# Shaping a minibinder for a META domain protein

An arginine on one strand of the target, a META domain-containing protein from Algoriphagus, meets three binder side chains at once: an aspartate, a glutamate and a tyrosine. They belong to an 80-residue minibinder that lays two helices across the site.

Target sequence: MKRILTLFILGLLFSCTEKEEIPRSDEFLINTLTTEQWRLEFYEENGVERVGLFEGINFIFLSIGKVEVYRGTQLLGEGAWKTRTANRRVEFELSFGENSNFKELNGAYYQTFLANERLMFREIGGNSGKQISLKQL

Starting binder: MNEEEVEQFKIFLEDMKYEFNKAKKYKNSKSKEKHKKFRRDIFRSYVKELDKRLKKNPEYYPIMFEEFDLDWDEIEEVLQ

This is the structural model for those sequences.
Amino acid sequence: MKRILTLFILGLLFSCTEKEEIPRSDEFLINTLTTEQWRLEFYEENGVERVGLFEGINFIFLSIGKVEVYRGTQLLGEGAWKTRTANRRVEFELSFGENSNFKELNGAYYQTFLANERLMFREIGGNSGKQISLKQL
Amino acid sequence: MNEEEVEQFKIFLEDMKYEFNKAKKYKNSKSKEKHKKFRRDIFRSYVKELDKRLKKNPEYYPIMFEEFDLDWDEIEEVLQ
């Protein structure tokens, strides 16, 4: 009883001061990406779901701008990532090499969702219709 | 709520509407069942987050009613 009421009151009293989940700059996305590991749970291109190409892989985003791709402890590939705040959104770019098995994921994206251990991106411009959902491990 | 917070919530609602339309499109399509499920699950994530924000801060309600034109009955139907 006391614990439930205390949580409710604190939530109401501090709703304007708490650290909300709404991203406002790419700094928050950088911190989120680099402190966790991520599983690709959804990838669509041109209306076709293609996550099966990447089944069982994890992404590790390093603060130096490198992304590593693993299956278990095995390094499968590497690429570059970067972020910026532009056009009232947080933007995210992936760049794997031309000979990479992961080059289909290349592109510039804007973040559309970050909550409940999920992080979602949609391609800027949309010609290929790429959309990514990552699940926090 | 300040202007930036209101703008970010409007952007969230716009993205939610996009995902609603996608989930609705795929619900009765010939796409693979796994694909339909992911589209529905993506949209459900937005619905859960909206519910969380509304419960936490009632100031979202007037903004939602002005900006969000989706029928709640349609939302429930898409999530079935």

All structures and binding effects here are computed, with no experiments behind them. Each design is compared with the template, the best binder so far, and its changes carry forward only if it ranks higher.

Design 1. Isoleucine goes in place of Glu4 on helix 1, and methionine in place of Arg39 on helix 2. Glu4 salt-bridges to target Arg24, while Arg39 engages target Phe42, Glu44 and Gln131. The design ranks far lower. The binder shifts, Ile4 finds no steady partner and Met39 keeps only Phe42, so the lost polar contacts are a likely cause.

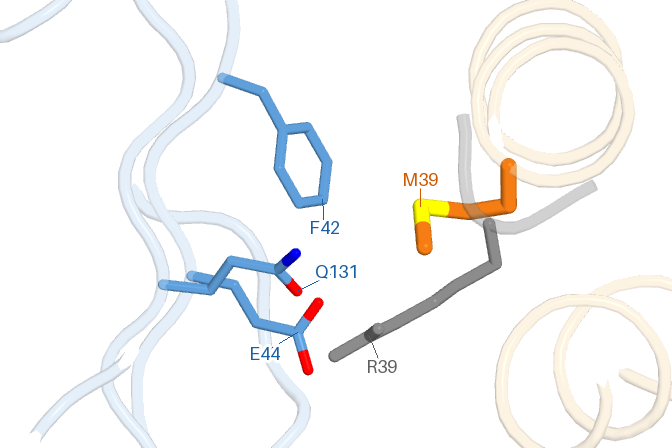
Methionine (orange) in place of Arg39 (gray), with target Phe42, Glu44 and Gln131 (blue). In every panel, a dashed line is a polar contact in that particular model; the text counts only contacts that most of the models share.

Design 2. This design has glutamate in place of Ile11, which rests against target Arg88, and serine in place of Lys48, which has no lasting contact. It is inferior by the score. Glu11 lies against target Arg89 and Ser48 stays free. A shift separates binder His35 from target Glu44, which may contribute.

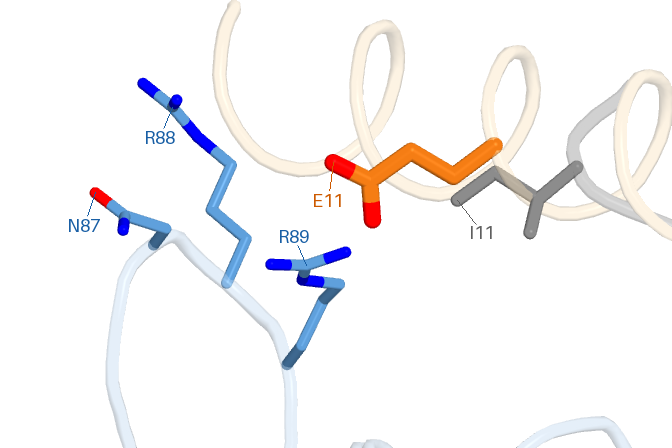
Glutamate in place of Ile11, with target Arg88 and Arg89.

Design 3. Glutamine stands in place of Glu7 and isoleucine in place of Glu19, replacing acids paired with target Arg88 and Arg122, respectively. Together they are expected to hurt badly. The binder cannot be placed reliably, plausibly because both salt bridges are removed.

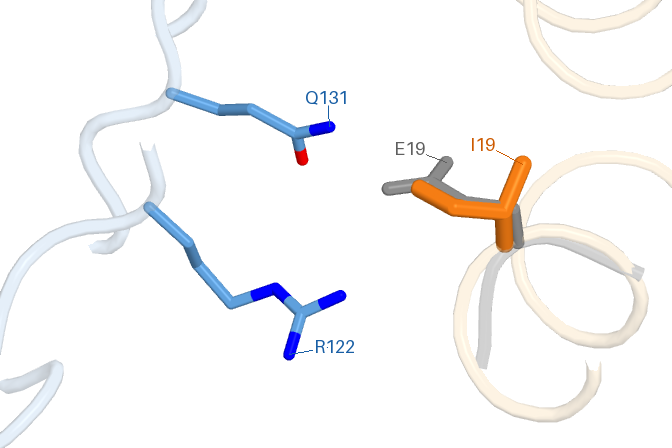
Isoleucine in place of Glu19, overlaid on the template's pose, with target Arg122 and Gln131.

Design 4. Leucine goes in place of Asp15, which bridges target Arg89 and Arg122, and phenylalanine in place of Tyr46, which hydrogen-bonds to target Thr112. The result ranks much lower. Its position on the target is uncertain. Both changes remove bonding oxygens, and either could be responsible.

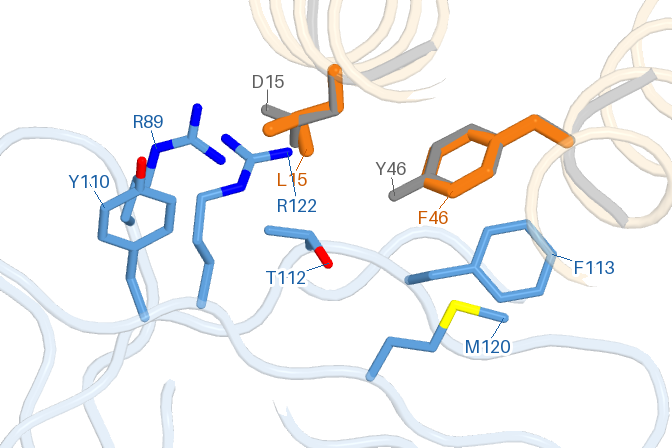
Leucine in place of Asp15 and phenylalanine in place of Tyr46, overlaid on the template's pose, with target Arg89, Thr112 and Arg122.

Design 5. Tryptophan appears in place of Glu5, which has no steady partner, with isoleucine in place of the arginine-bridging Asp15. By the score, this is far inferior. No dependable arrangement emerges, and the missing charge at position 15 is again a suspect.

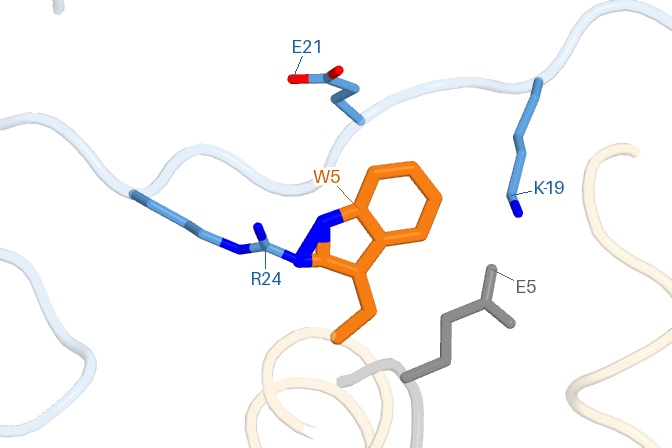
Tryptophan in place of Glu5, with target Lys19, Glu21 and Arg24.

Design 6. The only change is isoleucine in place of Lys48, a helix 2 residue without a regular target contact. It ranks higher and becomes the template. Ile48 merely grazes target Asn116, too little to explain the gain.

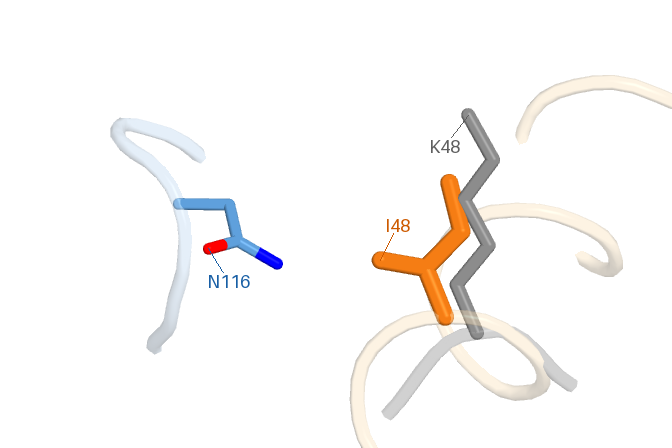
Isoleucine in place of Lys48, with target Asn116.

Design 7. Arginine goes in place of His35, and leucine in place of Lys56, currently without a partner. His35 nestles against target Phe42, Val48 and Glu49 and hydrogen-bonds to Glu44. The pair is expected to hurt greatly. Arg35 salt-bridges to target Glu49, but the binder moves and loses bridges to target Arg88 and Arg89. Arginine may be too long for histidine's niche.

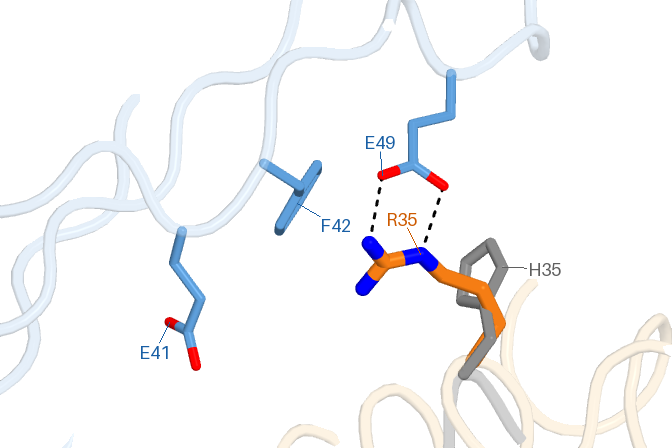
Arginine in place of His35, the template overlaid on the new pose, with target Phe42 and Glu49.

Design 8. Here tryptophan is in place of Asp15, the partner of two target arginines, and phenylalanine is in place of the unengaged Lys55. This ranks far lower, with no convincing placement. All three hydrophobic replacements for Asp15 suggest that its charge matters, though none is tested alone.

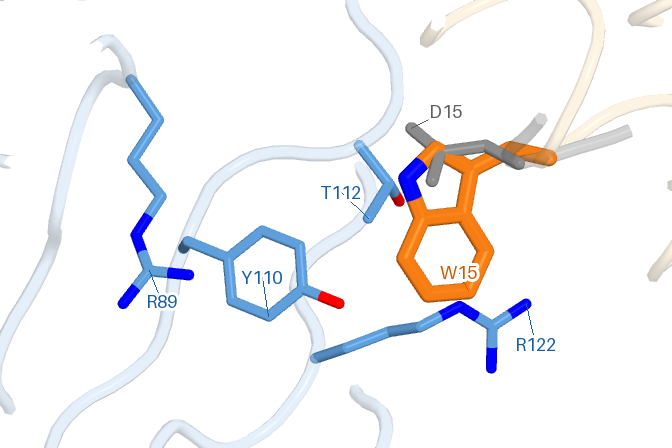
Tryptophan in place of Asp15, with target Arg89 and Arg122.

Design 9. Arginine in place of Glu19 reverses a charge that contacts target Arg122 and Gln131. The design is much inferior by the score. The model settles on no reliable complex, probably because the new arginine repels Arg122.

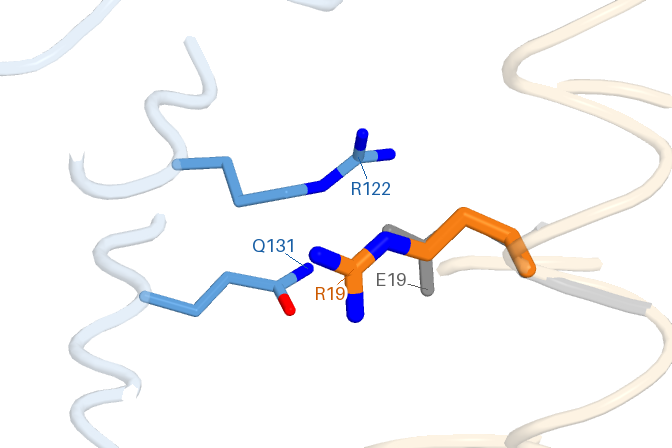
Arginine in place of Glu19, overlaid on the template's pose, with target Arg122 and Gln131.

Design 10. Leucine goes in place of Gln8, which hydrogen-bonds to the backbone of target Arg88, and isoleucine in place of Ser45, which touches target Phe113. The combination is expected to hurt. In a shifted pose, Leu8 meets target Arg24 and Ile45 stays on Phe113. Greasier side chains apparently do not make up for lost hydrogen bonding.

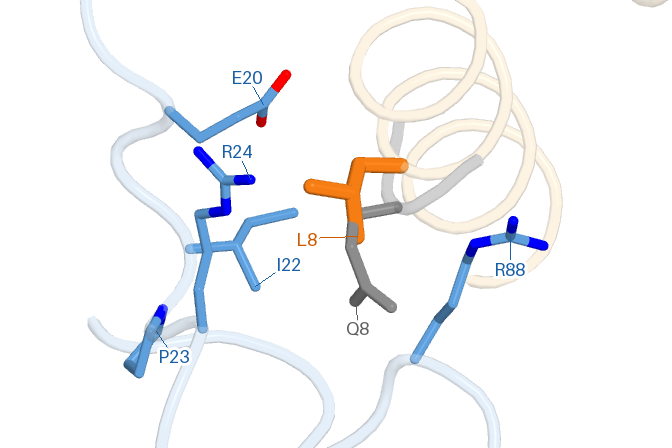
Leucine in place of Gln8, with target Arg24 and Arg88.

Design 11. Glutamine sits in place of Glu5, which brushes target Lys19, and methionine in place of Phe38, which leans on target Phe42 and Glu49. Superior by the score, this becomes the template. Gln5 skims target Ile22, Met38 lies against target Glu41 and Phe42, and binder Asp41 and Ser45 gain hydrogen bonds to target Arg118. Flexible methionine may let helix 2 settle, but either change could be responsible.

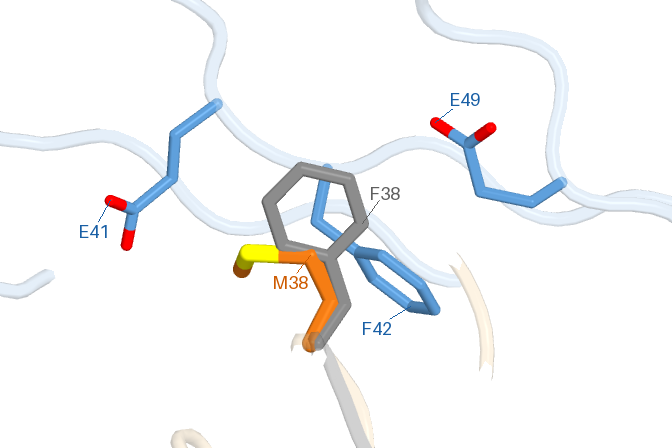
Methionine in place of Phe38, with target Glu41, Phe42 and Glu49.

Design 12. Threonine goes in place of Ile42, which covers target Phe42 and Met120. The design ranks far lower. Thr42 reaches only Met120 and the binder shifts, suggesting that a smaller, polar side chain suits this hydrophobic patch poorly.

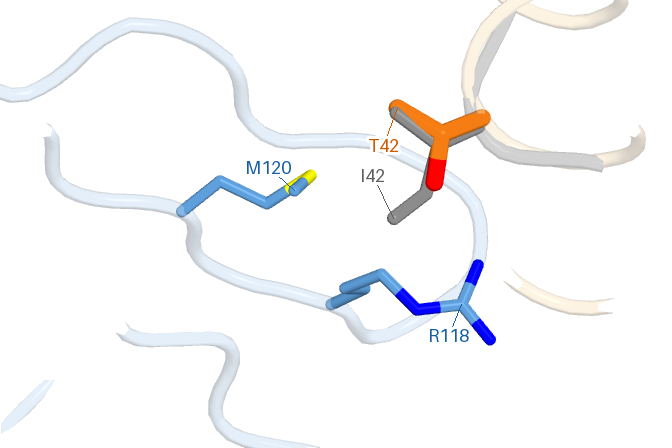
Threonine in place of Ile42, the template overlaid on the new pose, with target Arg118 and Met120.

Design 13. Arginine stands in place of Lys34, which just reaches target Glu55, and leucine in place of Ile42, over target Phe42 and Met120. The changes are expected to help, and both enter the template. Arg34 bonds to the backbone of target Glu41 and salt-bridges to target Glu49, while Leu42 adds contacts with target Arg118 and Ser133. Either could explain the gain. Elsewhere, binder Lys22 pairs with target Glu44, and binder Glu19 loses its salt bridge.

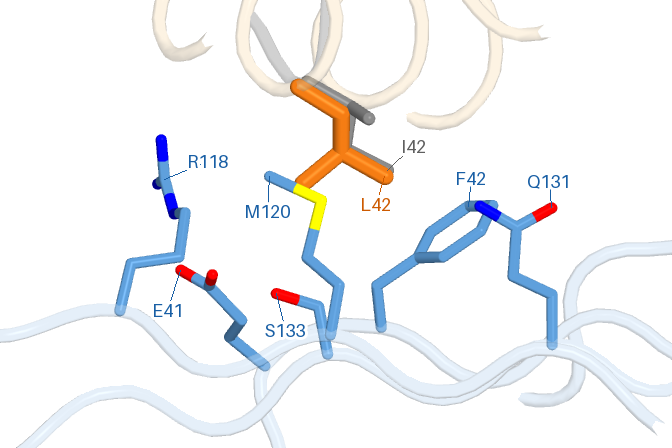
Leucine in place of Ile42, with target Phe42, Arg118, Met120 and Ser133.

Design 14. Tyrosine goes in place of Lys22, the partner of target Glu44, and isoleucine in place of Met38, beside target Glu41 and Phe42. The result is far inferior by the score. Ile38 keeps those neighbors, but Tyr22 hardly reaches Glu44, and binder Arg34 and His35 lose contacts. The missing salt bridge or isoleucine's branching may be to blame.

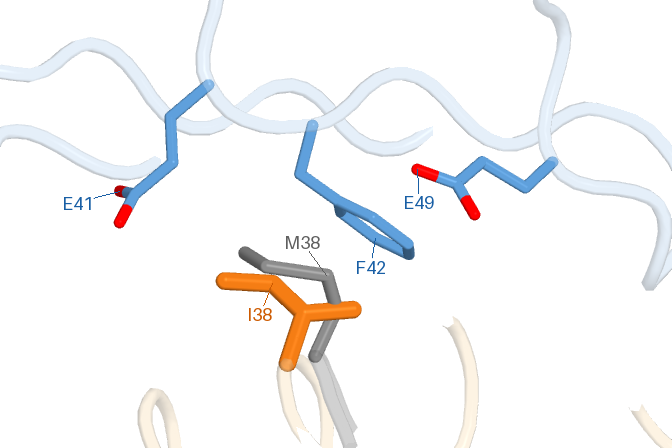
Isoleucine in place of Met38, with target Glu41, Phe42 and Glu49.

Design 15. Threonine in place of Leu42 alters the residue touching target Phe42, Arg118, Met120 and Ser133. It ranks lower. Of these only Met120 remains, and the binder's hydrogen bonds to Arg118 disappear. Threonine again seems to underfill the patch.

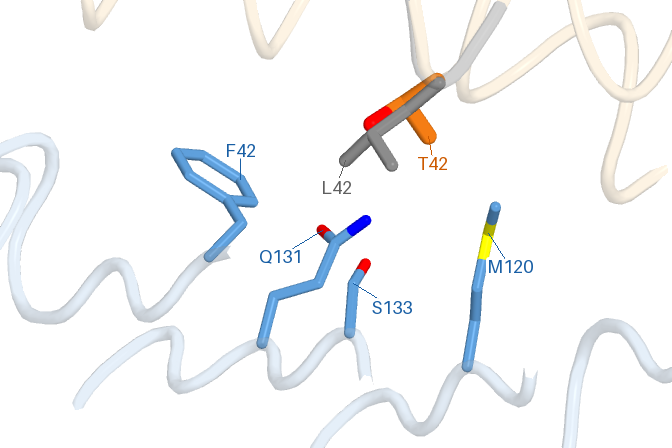
Threonine in place of Leu42, the template overlaid on the new pose, with target Phe42, Met120 and Ser133.

Design 16. Tryptophan goes in place of Ile11, now in light contact with target Arg88 and Arg89. The design ranks about level, so the template stays. Trp11 rests on Arg89, but the added contact appears to bring no net benefit.

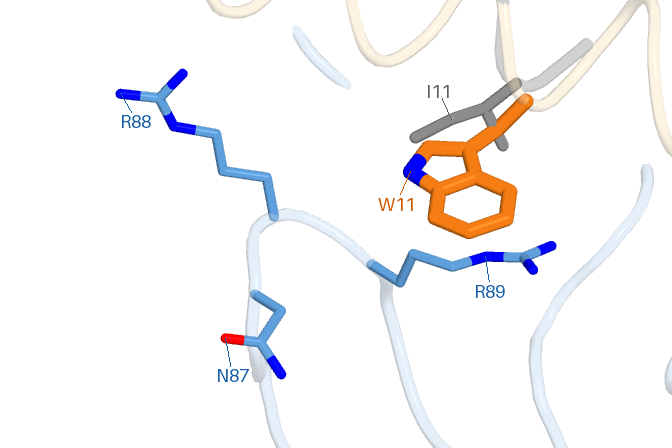
Tryptophan in place of Ile11, with target Arg88 and Arg89.

The best overall is design 13, which carries Gln5, Arg34, Met38, Leu42 and Ile48. It ranks far higher than the starting binder, and its interface is predicted with confidence.

Final binder: MNEEQVEQFKIFLEDMKYEFNKAKKYKNSKSKERHKKMRRDLFRSYVIELDKRLKKNPEYYPIMFEEFDLDWDEIEEVLQ

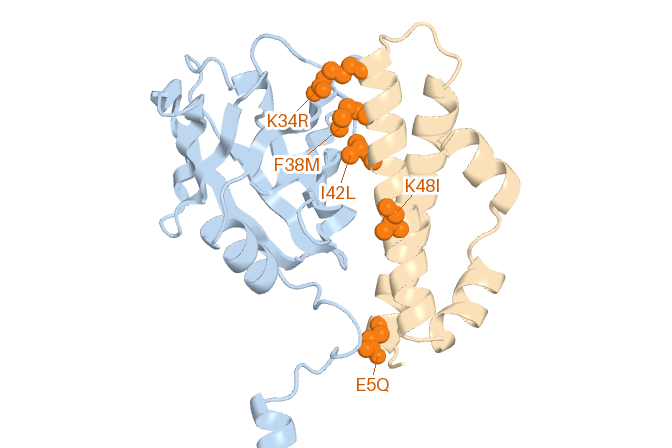
The final complex, with the target pale blue, the binder pale orange and side chains that differ from the start as orange spheres.

On helix 1, the predictions favor complementary charges: Asp15 between target Arg89 and Arg122, Glu7 beside target Arg88, and Lys22 near target Glu44. They also favor keeping the hydrogen-bonding Gln8 and Glu19.

On helix 2, they favor leucine at position 42, over target Phe42 and Met120, with flexible Met38 alongside and isoleucine at the peripheral position 48. Polar contacts surround that core: binder Arg34 reaches target Glu49, binder His35 and Arg39 hold target Glu44, and binder Ser45 and Tyr46 bond to target Arg118 and Thr112, respectively.

The clearest things to avoid are arginine at binder position 19 and threonine at 42, each tested alone. Hydrophobic replacements for the interface's charged or hydrogen-bonding residues, especially Asp15, are also expected to weaken binding, though that evidence comes from paired changes.